# Fitting a nanobody to a nucleotidyltransferase domain protein

A surface that mixes charged and greasy groups poses an awkward chemical problem. Covering hydrophobic side chains is usually favorable, but stripping water from nearby charges is costly unless they find new partners. The site here, on a nucleotidyltransferase domain-containing protein from a Deltaproteobacteria bacterium, is such a mixture: its helices and loops carry arginines and aspartates alongside leucines, methionines and a proline.

The target sequence: MRDALQGPALHRAIARVVARHLDPRAHRVWIVGSEATGTALPGSDVDVALEGPAPVDLERLARLRSDLDMLPTLRGFDLVDLRRTSEGFRREALRVAIPLELSASG

The starting binder, a nanobody (VHH) of 117 residues: EVQLVESGGGLVQPGGSLRLSCAASGGTISTLTIGWFRQAPGKEREFVAAIFTPYDITAYADSVKGRFTISADNSKNTAYLQMNSLKPEDTAVYYCAKQYKGIPSDWGQGTLVTVSS

Predicted starting complex, target first:
């Protein structure tokens, strides 16, 4: 099955889902990991990092993850709240990252 | 389980338009991803378009971008595929399905679209 959502279109779709759950003026979101470095294997998960003024409630993260799983793509998603990670993890995750525009039009 | 029924297929000239409907029962589409797929004679079923209904997030196969538009009307529990600028290559049986993690299920029975002069 060919994957119709990929590359920048997939990234824009992720941003739209995130913007429905988190205030775009207060949160930043990035693609990280192999998707960001261009080394992702076919069908691999897309790593999504986010950061706001405080840790995002776990129930909200679960709902956000559930909506991401509804996107029309075979790619899975790993969602990481950088407020819940060590500073070392945060620094390494953001070393090569693609920032997503949450307030942008589709 | 949601049950899906396609309608709106028919015979149309090249350059013409058709609107397909995917009516749902047994469940609401308001939280679902609905996809349209098509199967031409002798070919495998291929993806056409999908919509994640709560946020109107859409995806299209390259072969139909700019010509086809997927939409949903939650009040009618129905998804639509507006097909414009039709070509003979669009001739197929069109199916709708629910999708989860990109995998279609709960297929309708299909509606035939024939594009021919």
């Amino acid at each position: 099955m060919r994957d119709a959502l990929q590359g920048p279109a997939l990234h824009r779709a992720i941003a739209r889902v995130v913007a429905r759950h988190l205030d775009p003026r207060a949160h930043r979101v990035w693609i990280v990991g192999s998707e960001a470095t261009g080394t992702a294997l076919p069908g691999s998960d897309v790593d999504v990092a986010l950061e706001g003024p405080a840790p995002v409630d776990l129930e909200r993260l679960a709902r956000l993850r559930s909506d991401l799983d509804m996107l029309p793509t075979l790619r899975g998603f790993d969602l990481v709240d950088l407020r819940r990670t060590s500073e070392g993890f945060r620094r390494e995750a953001l070393r090569v990252a693609i920032p997503l525009e949450l307030s942008a039009s589709g | 389980e949601v049950q899906l029924v396609e309608s709106g297929g028919g015979l149309v000239q090249p350059g013409g338009s058709l609107r397909l409907s995917c009516a749902a029962s047994g469940g609401t589409i308001s939280t679902l991803t609905i996809g349209w797929f098509r199967q031409a004679p002798g070919k495998e079923r291929e993806f056409v378009a999908a919509i994640f209904t709560p946020y109107d997030i859409t995806a299209y196969a390259d072969s139909v971008k700019g010509r086809f538009t997927i939409s949903a009307d939650n009040s009618k529990n129905t998804a639509y595929l507006q097909m414009n600028s039709l070509k003979p290559e669009d001739t197929a049986v069109y199916y709708c399905a629910k999708q989860y993690k990109g995998i279609p299920s709960d297929w309708g029975q299909g509606t035939l679209v024939t594009v021919s002069s």

Every structure and binding outcome below is computed rather than measured. Numbering runs sequentially along each chain, without an antibody scheme. All replacements are in the binder, whose three variable loops are CDR1, CDR2 and CDR3. Each round is compared with the parent sequence, meaning the best design so far.

## Round 1: T to S at position 31

Binder T31, in CDR1, only grazes target M70. The serine variant is predicted to bind about as well as the parent sequence, which stays unchanged. Serine keeps the same glancing contact, suggesting that threonine's extra methyl group contributes little.

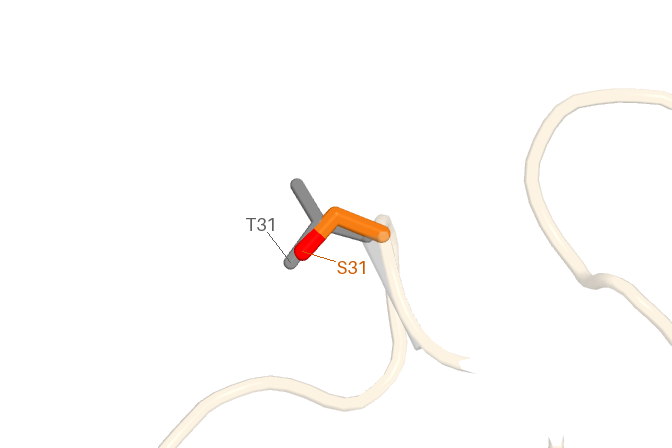
T to S at position 31, with the old side chain gray and the new one orange; target residues, blue in these close-ups, are too distant to appear here. These views use one predicted model apiece and draw its polar contacts as dashes; the text follows the consensus of the predictions, so the two can differ.

## Round 2: F to L at position 52

In CDR2, binder F52 rests against target D67 and M70. The change to leucine hurts predicted binding and is dropped. Leucine touches target M70 and L71 but leaves D67. Elsewhere, binder P54 gains a backbone hydrogen bond to target R20, and binder Y55 leans on target R16. In this parent sequence, those gains apparently do not make up for losing the ring.

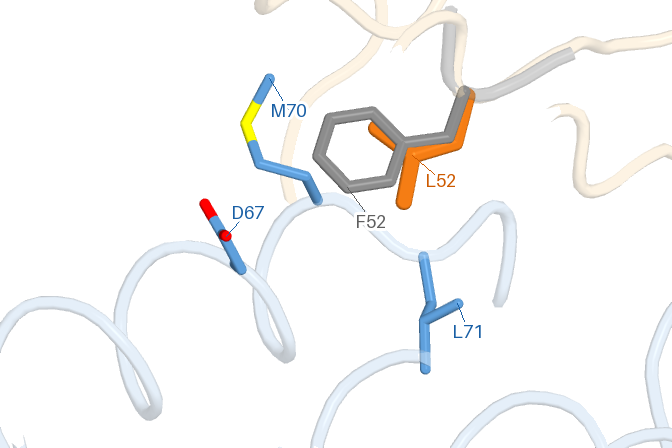
F to L at position 52, with target D67, M70 and L71.

## Round 3: P to F at position 104

Binder P104, in CDR3, has no consistent contact with the target. When phenylalanine is introduced, modelled binding weakens, so proline stays. The new ring and binder framework residue F47 both reach target M1, while binder A50 loses target P72. That may be a poor trade, or proline may help shape the loop.

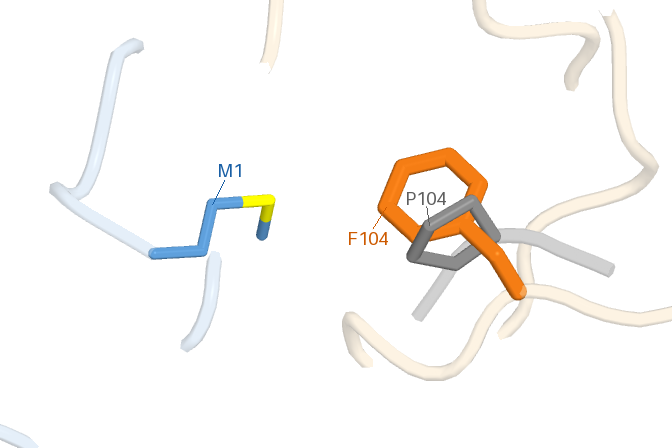
P to F at position 104, with target M1.

## Round 4: A to L at position 50, Y to S at position 55

Both positions lie in CDR2. Binder A50 touches target P72. Binder Y55 lies against target R20 and D67, hydrogen-bonds to D67, and uses its backbone to bond with target R16.

This variant is predicted to be a far weaker binder and is discarded. It cannot be placed reliably on the target, so its contacts are unknown. Crowding by leucine and loss of the tyrosine ring are both plausible causes.

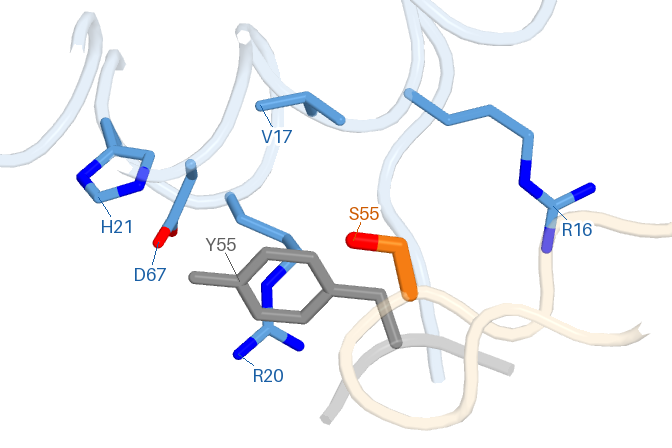
Y to S at position 55, with target R16, V17, R20, H21 and D67.

## Round 5: F to D at position 52, Y to A at position 55

Binder F52 and Y55 share target D67, with the first also touching target M70 and the second target R16 and R20. The double change badly hurts predicted binding, and both rings stay. No dependable model of the complex emerges. Removing so much aromatic surface while putting a negative charge near an aspartate is probably costly, though the two effects cannot be separated.

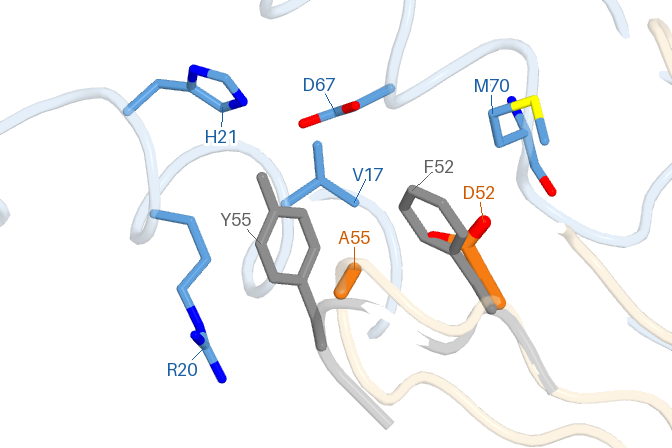
F to D at position 52 and Y to A at position 55, laid onto the earlier design's pose, with target V17, R20, H21, D67 and M70.

## Round 6: P to A at position 54

Binder P54, in CDR2, just brushes target R20. With alanine in its place, predicted binding improves, and this variant becomes the parent sequence. The backbone of A54 hydrogen-bonds to target R20, and binder F52 now also reaches target L71. Releasing proline's constraint may let the loop settle more easily against the site.

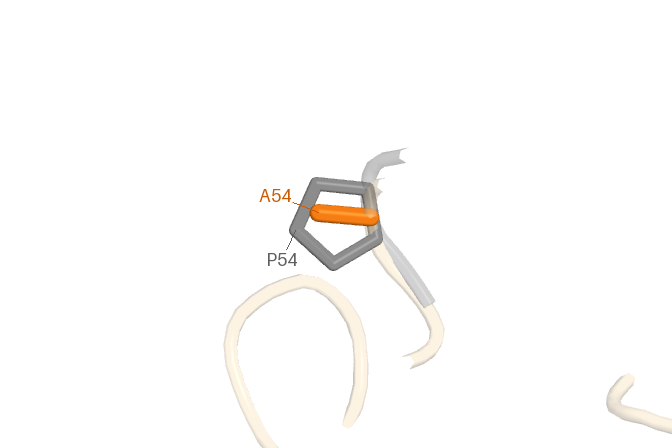
P to A at position 54, with no target residue near enough to draw.

## Round 7: F to M at position 52, I to W at position 57

Binder F52 contacts target D67, M70 and L71, while I57, also in CDR2, nestles against target A13, R16 and L71. The variant is expected to bind far more weakly than the parent sequence and is set aside. Its position on the target is uncertain. Tryptophan may be too bulky, or flexible methionine may substitute poorly for a flat ring.

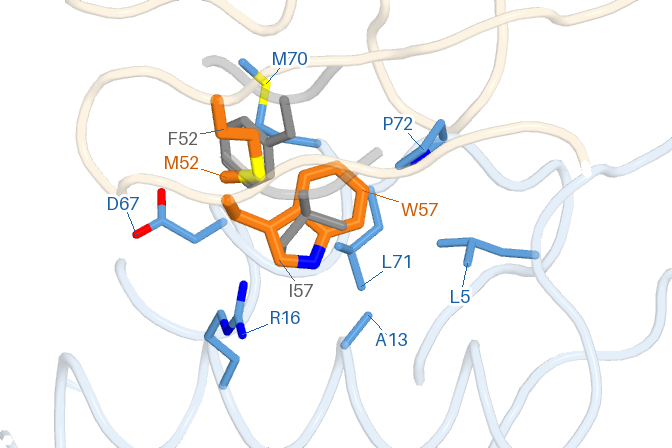
F to M at position 52 and I to W at position 57, with target L5, A13, R16, D67, M70, L71 and P72.

## Round 8: F to Q at position 52

This time binder F52, the ring against target D67, M70 and L71, is replaced alone. The change sharply reduces computed binding and is not kept. There is no trustworthy arrangement to inspect, but a polar amide probably suits the target's methionine and leucine poorly.

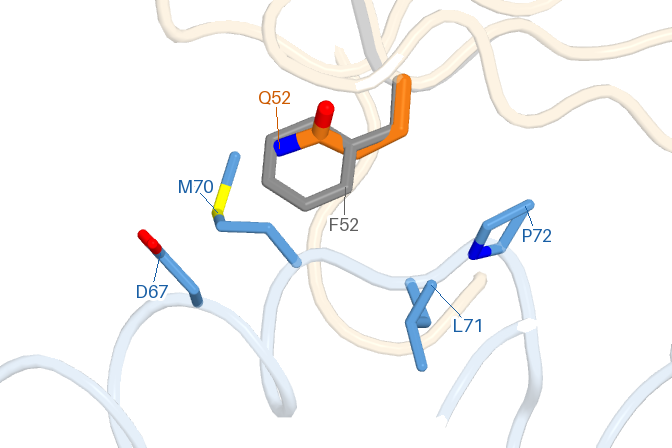
F to Q at position 52, with target D67, M70, L71 and P72.

## Round 9: A to F at position 54, G to K at position 102

Both binder residues hydrogen-bond through their backbones: A54 to target R20, and G102, in CDR3, to the backbone of target T73. When the pair is replaced, predicted binding is greatly weakened, and the parent sequence stands.

Binder F54 rests on target R20 without the hydrogen bond. Binder K102 lies along target T73, L74 and R75, bonding to the backbone of R75 instead of T73. Binder I57 trades target R16 for P72, and binder Y100 loses target D69. The added side-chain contacts seem a poor exchange for the original backbone bonds, though either replacement could be responsible.

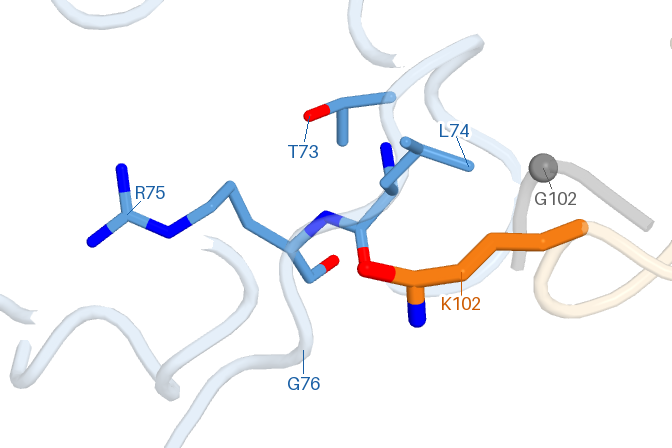
G to K at position 102, with target T73, L74, R75 and G76.

## Round 10: I to L at position 57, G to V at position 102

Binder I57 touches target A13, R16 and L71, and binder G102 pairs with the backbone of target T73. The variant is a much weaker binder in the prediction and is dropped. No convincing placement is found. Leucine's different branching could spoil a close fit, or valine could disfavor a backbone shape that glycine allows.

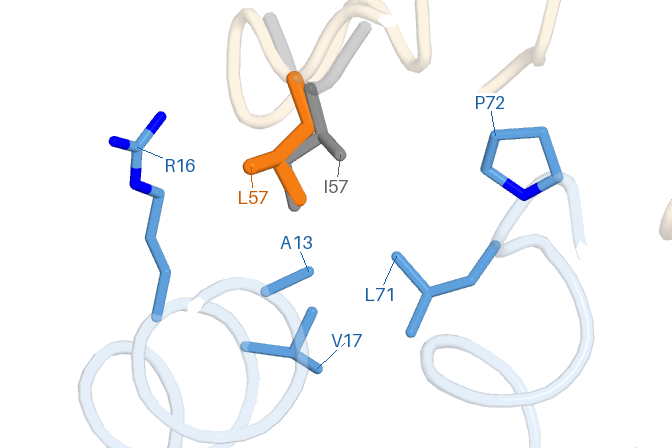
I to L at position 57, with target A13, R16, V17, L71 and P72.

## Round 11: F to N at position 52, G to L at position 102

Binder F52 covers target D67, M70 and L71, while binder G102 bonds to target T73. Changing both severely hurts modelled binding, so neither replacement is kept.

Binder N52 hydrogen-bonds to the backbone of target M70, and binder L102 touches target M1, P72, T73 and L74 without glycine's backbone bond. Binder K101 swaps its backbone bond with target D69 for a salt bridge, and binder I57 shifts from target R16 to P72. Lost hydrophobic packing and disrupted backbone pairing may both contribute.

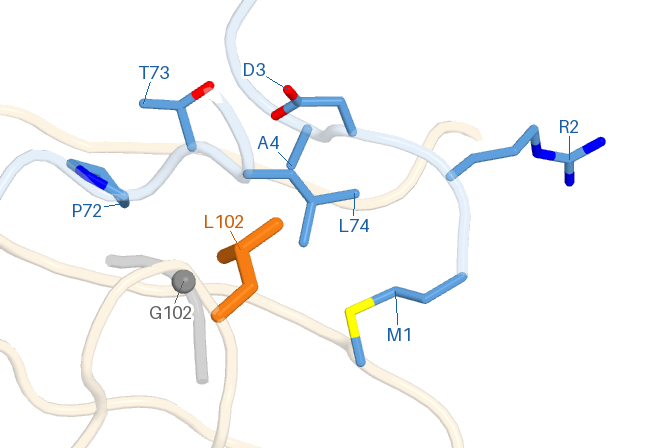
G to L at position 102, with target residues including M1, P72, T73 and L74.

## Round 12: Y to N at position 55

In the current parent sequence, binder Y55 lies against target R16, V17, R20 and D67. It hydrogen-bonds to target H21 and D67 and, through its backbone, to R16. When asparagine is introduced, predicted binding falls steeply, so tyrosine stays.

Asparagine retains only the backbone bond and the R20 contact, and binder F52 loses target L71. The shorter side chain probably cannot span the helix surface to reach tyrosine's polar partners.

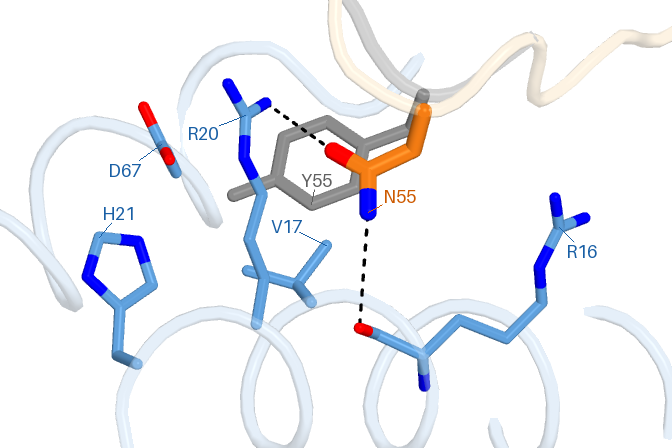
Y to N at position 55, with target R16, V17, R20, H21 and D67.

## Round 13: F to L at position 52

The replacement from round 2 returns, now with alanine at binder position 54 and F52 touching target D67, M70 and L71. The variant is predicted to be about as effective as the parent sequence, which keeps phenylalanine. Leucine again contacts target M70 and L71. Only position 54 distinguishes the two rounds, so a less constrained loop may accommodate leucine more readily.

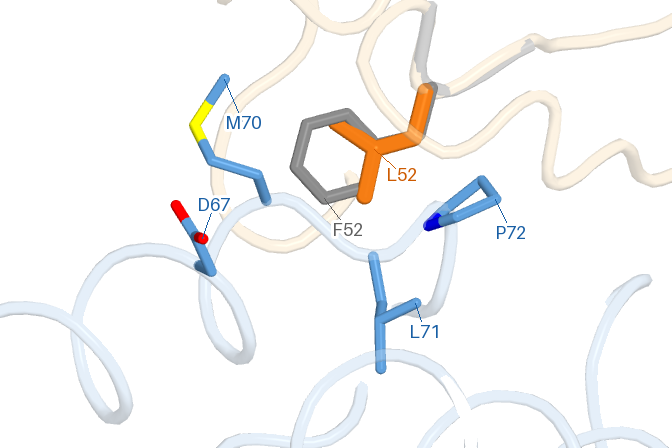
F to L at position 52, with target D67, M70, L71 and P72.

## Round 14: T to V at position 53, K to R at position 101

Binder T53, in CDR2, makes no lasting target contact. Binder K101, in CDR3, rests on target D69 and shares a backbone-to-backbone hydrogen bond with it. The double change helps predicted binding, and both replacements join the parent sequence.

V53 also stays clear of the target. R101 keeps lysine's contacts and adds a salt bridge to target D45, while binder Y100 gains a hydrogen bond to target D69. Arginine's reach toward acidic residues is a plausible explanation, but valine could also help indirectly.

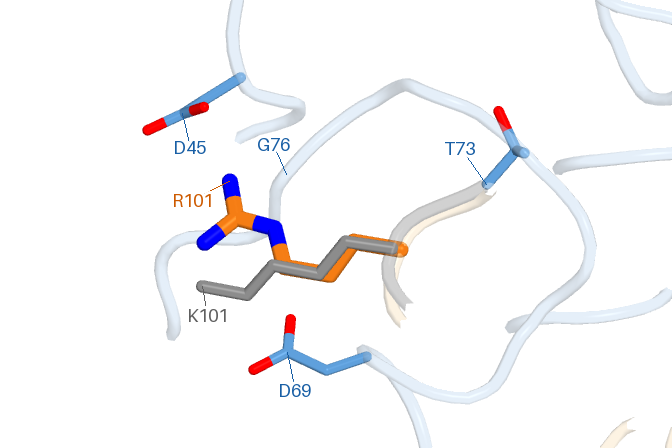
K to R at position 101, with target D45, D69, T73 and G76.

## Round 15: Q to L at position 99

Binder Q99, in CDR3, skims target M70 and P72. When leucine is introduced, computed binding improves, and the replacement is carried forward. Leucine itself only grazes M70, so its own contacts do not explain the gain. Binder F47 and A50 pick up target M1 and P72 respectively, suggesting an indirect adjustment of the fit.

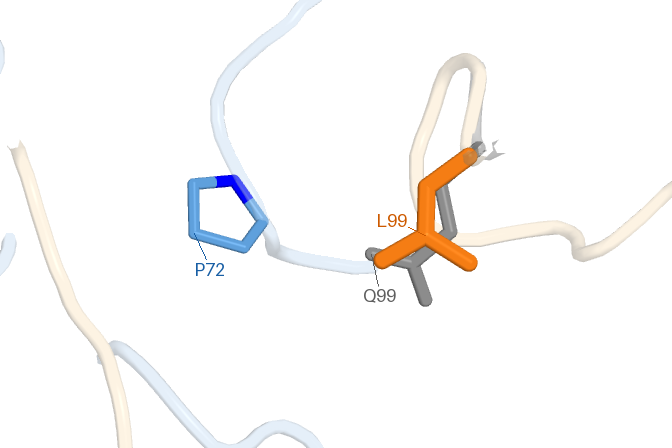
Q to L at position 99, with target P72.

## Round 16: Y to W at position 55, A to R at position 59

Binder Y55 engages target R16, V17, R20, H21 and D67. Further along CDR2, A59 sits against target A4, L5 and P72. The variant is a far weaker predicted binder and is discarded, with no reliable binding geometry. Tryptophan lacks tyrosine's hydroxyl, and arginine brings bulk and charge to a nonpolar patch, so either could be at fault.

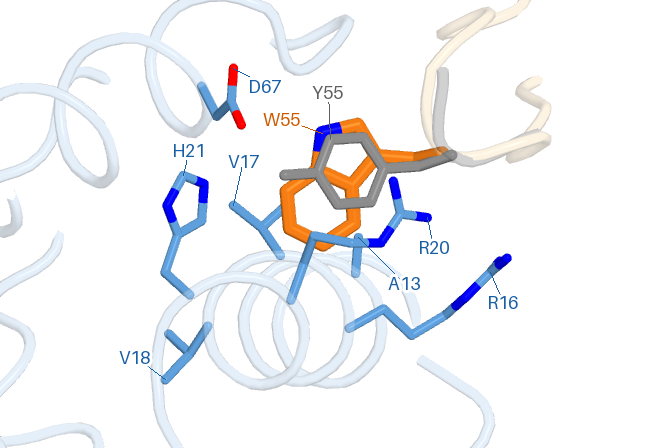
Y to W at position 55, laid onto the earlier design's pose, with target residues including R16, V17, R20, H21 and D67.

## Round 17: T to W at position 33

Binder T33, in CDR1, hydrogen-bonds to the backbone of target M70. The change to tryptophan greatly hurts expected binding, and threonine stays. The complex is too uncertain to assign contacts, but the large ring probably sacrifices that bond and crowds the interface.

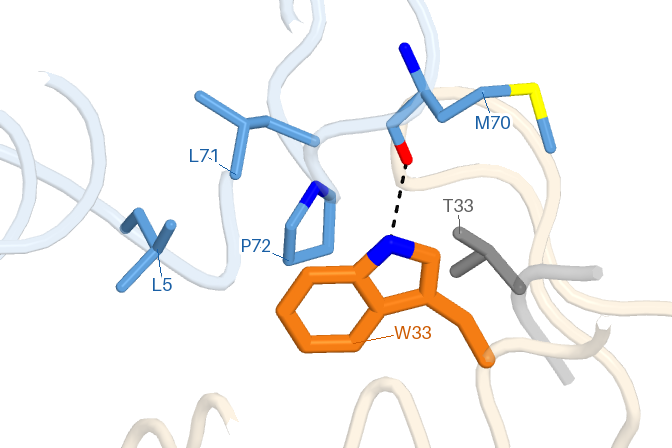
T to W at position 33, with target L5, M70, L71 and P72.

## Round 18: I to G at position 57

Binder I57 now rests on target A13 and L71. With glycine in its place, predicted binding is far weaker, so isoleucine is retained. Glycine makes no stable target contact, and binder Y55 loses its packing against target R16. Isoleucine likely fills a hydrophobic gap while supporting the nearby tyrosine.

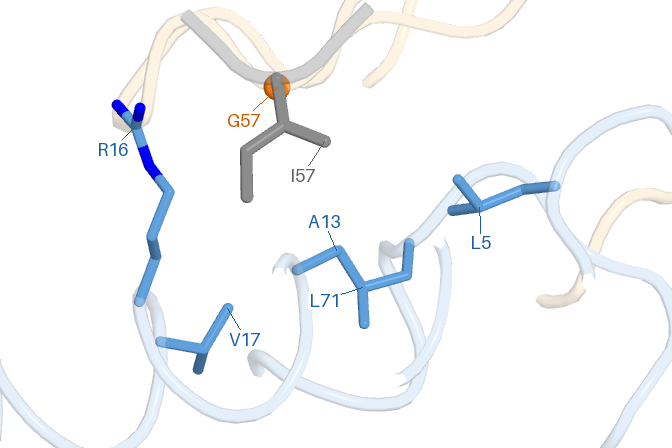
I to G at position 57, with target L5, A13, R16, V17 and L71.

## The resulting design

The best design is the one from round 15: EVQLVESGGGLVQPGGSLRLSCAASGGTISTLTIGWFRQAPGKEREFVAAIFVAYDITAYADSVKGRFTISADNSKNTAYLQMNSLKPEDTAVYYCAKLYRGIPSDWGQGTLVTVSS

It carries T to V at position 53, P to A at position 54, Q to L at position 99 and K to R at position 101. It is predicted to bind far better than the start, and its interface is modelled with confidence. In this final model, binder R101 forms its salt bridge with target D69, so the D45 pairing from round 14 is tentative.

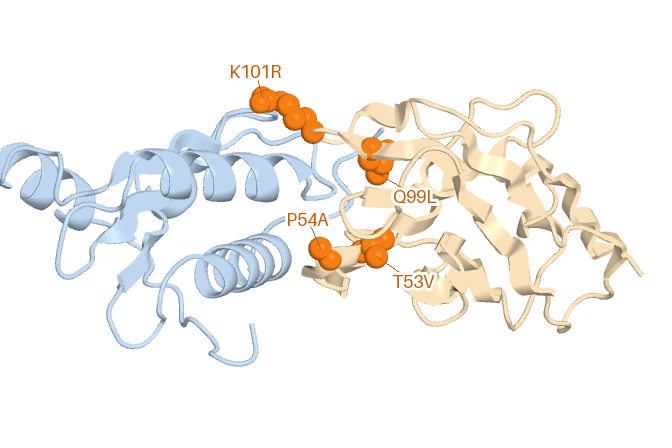
The whole final complex, with the target pale blue, the binder pale orange and the side chains that differ from the start as orange spheres.

## What this target wants from a binder

The predictions favor an interface built around CDR2. Tyrosine at binder position 55 combines broad packing with hydrogen bonds to target H21 and D67. Position 52 calls for a hydrophobic side chain against target M70 and L71: phenylalanine, or leucine when position 54 is alanine. Isoleucine at 57 covers target A13 and L71, and alanine at 54 offers its backbone to target R20.

Around that core, the favored design keeps hydrogen bonds to the target's backbone, from binder T33, R101 and G102 to target M70, D69 and T73 respectively. Leucine is preferred to glutamine at binder position 99, and arginine at 101 is favored together with valine at 53. Binder alanines 50 and 59 and framework rings F37 and F47 cover the nonpolar patch of target M1, A4, L5 and P72.

The predictions argue against polar side chains at binder position 52, shrinking 55 or 57, and large rings at 33 or 104. Added bulk at 50, 54, 57, 59 or 102 also looks risky, although that evidence comes only from paired replacements.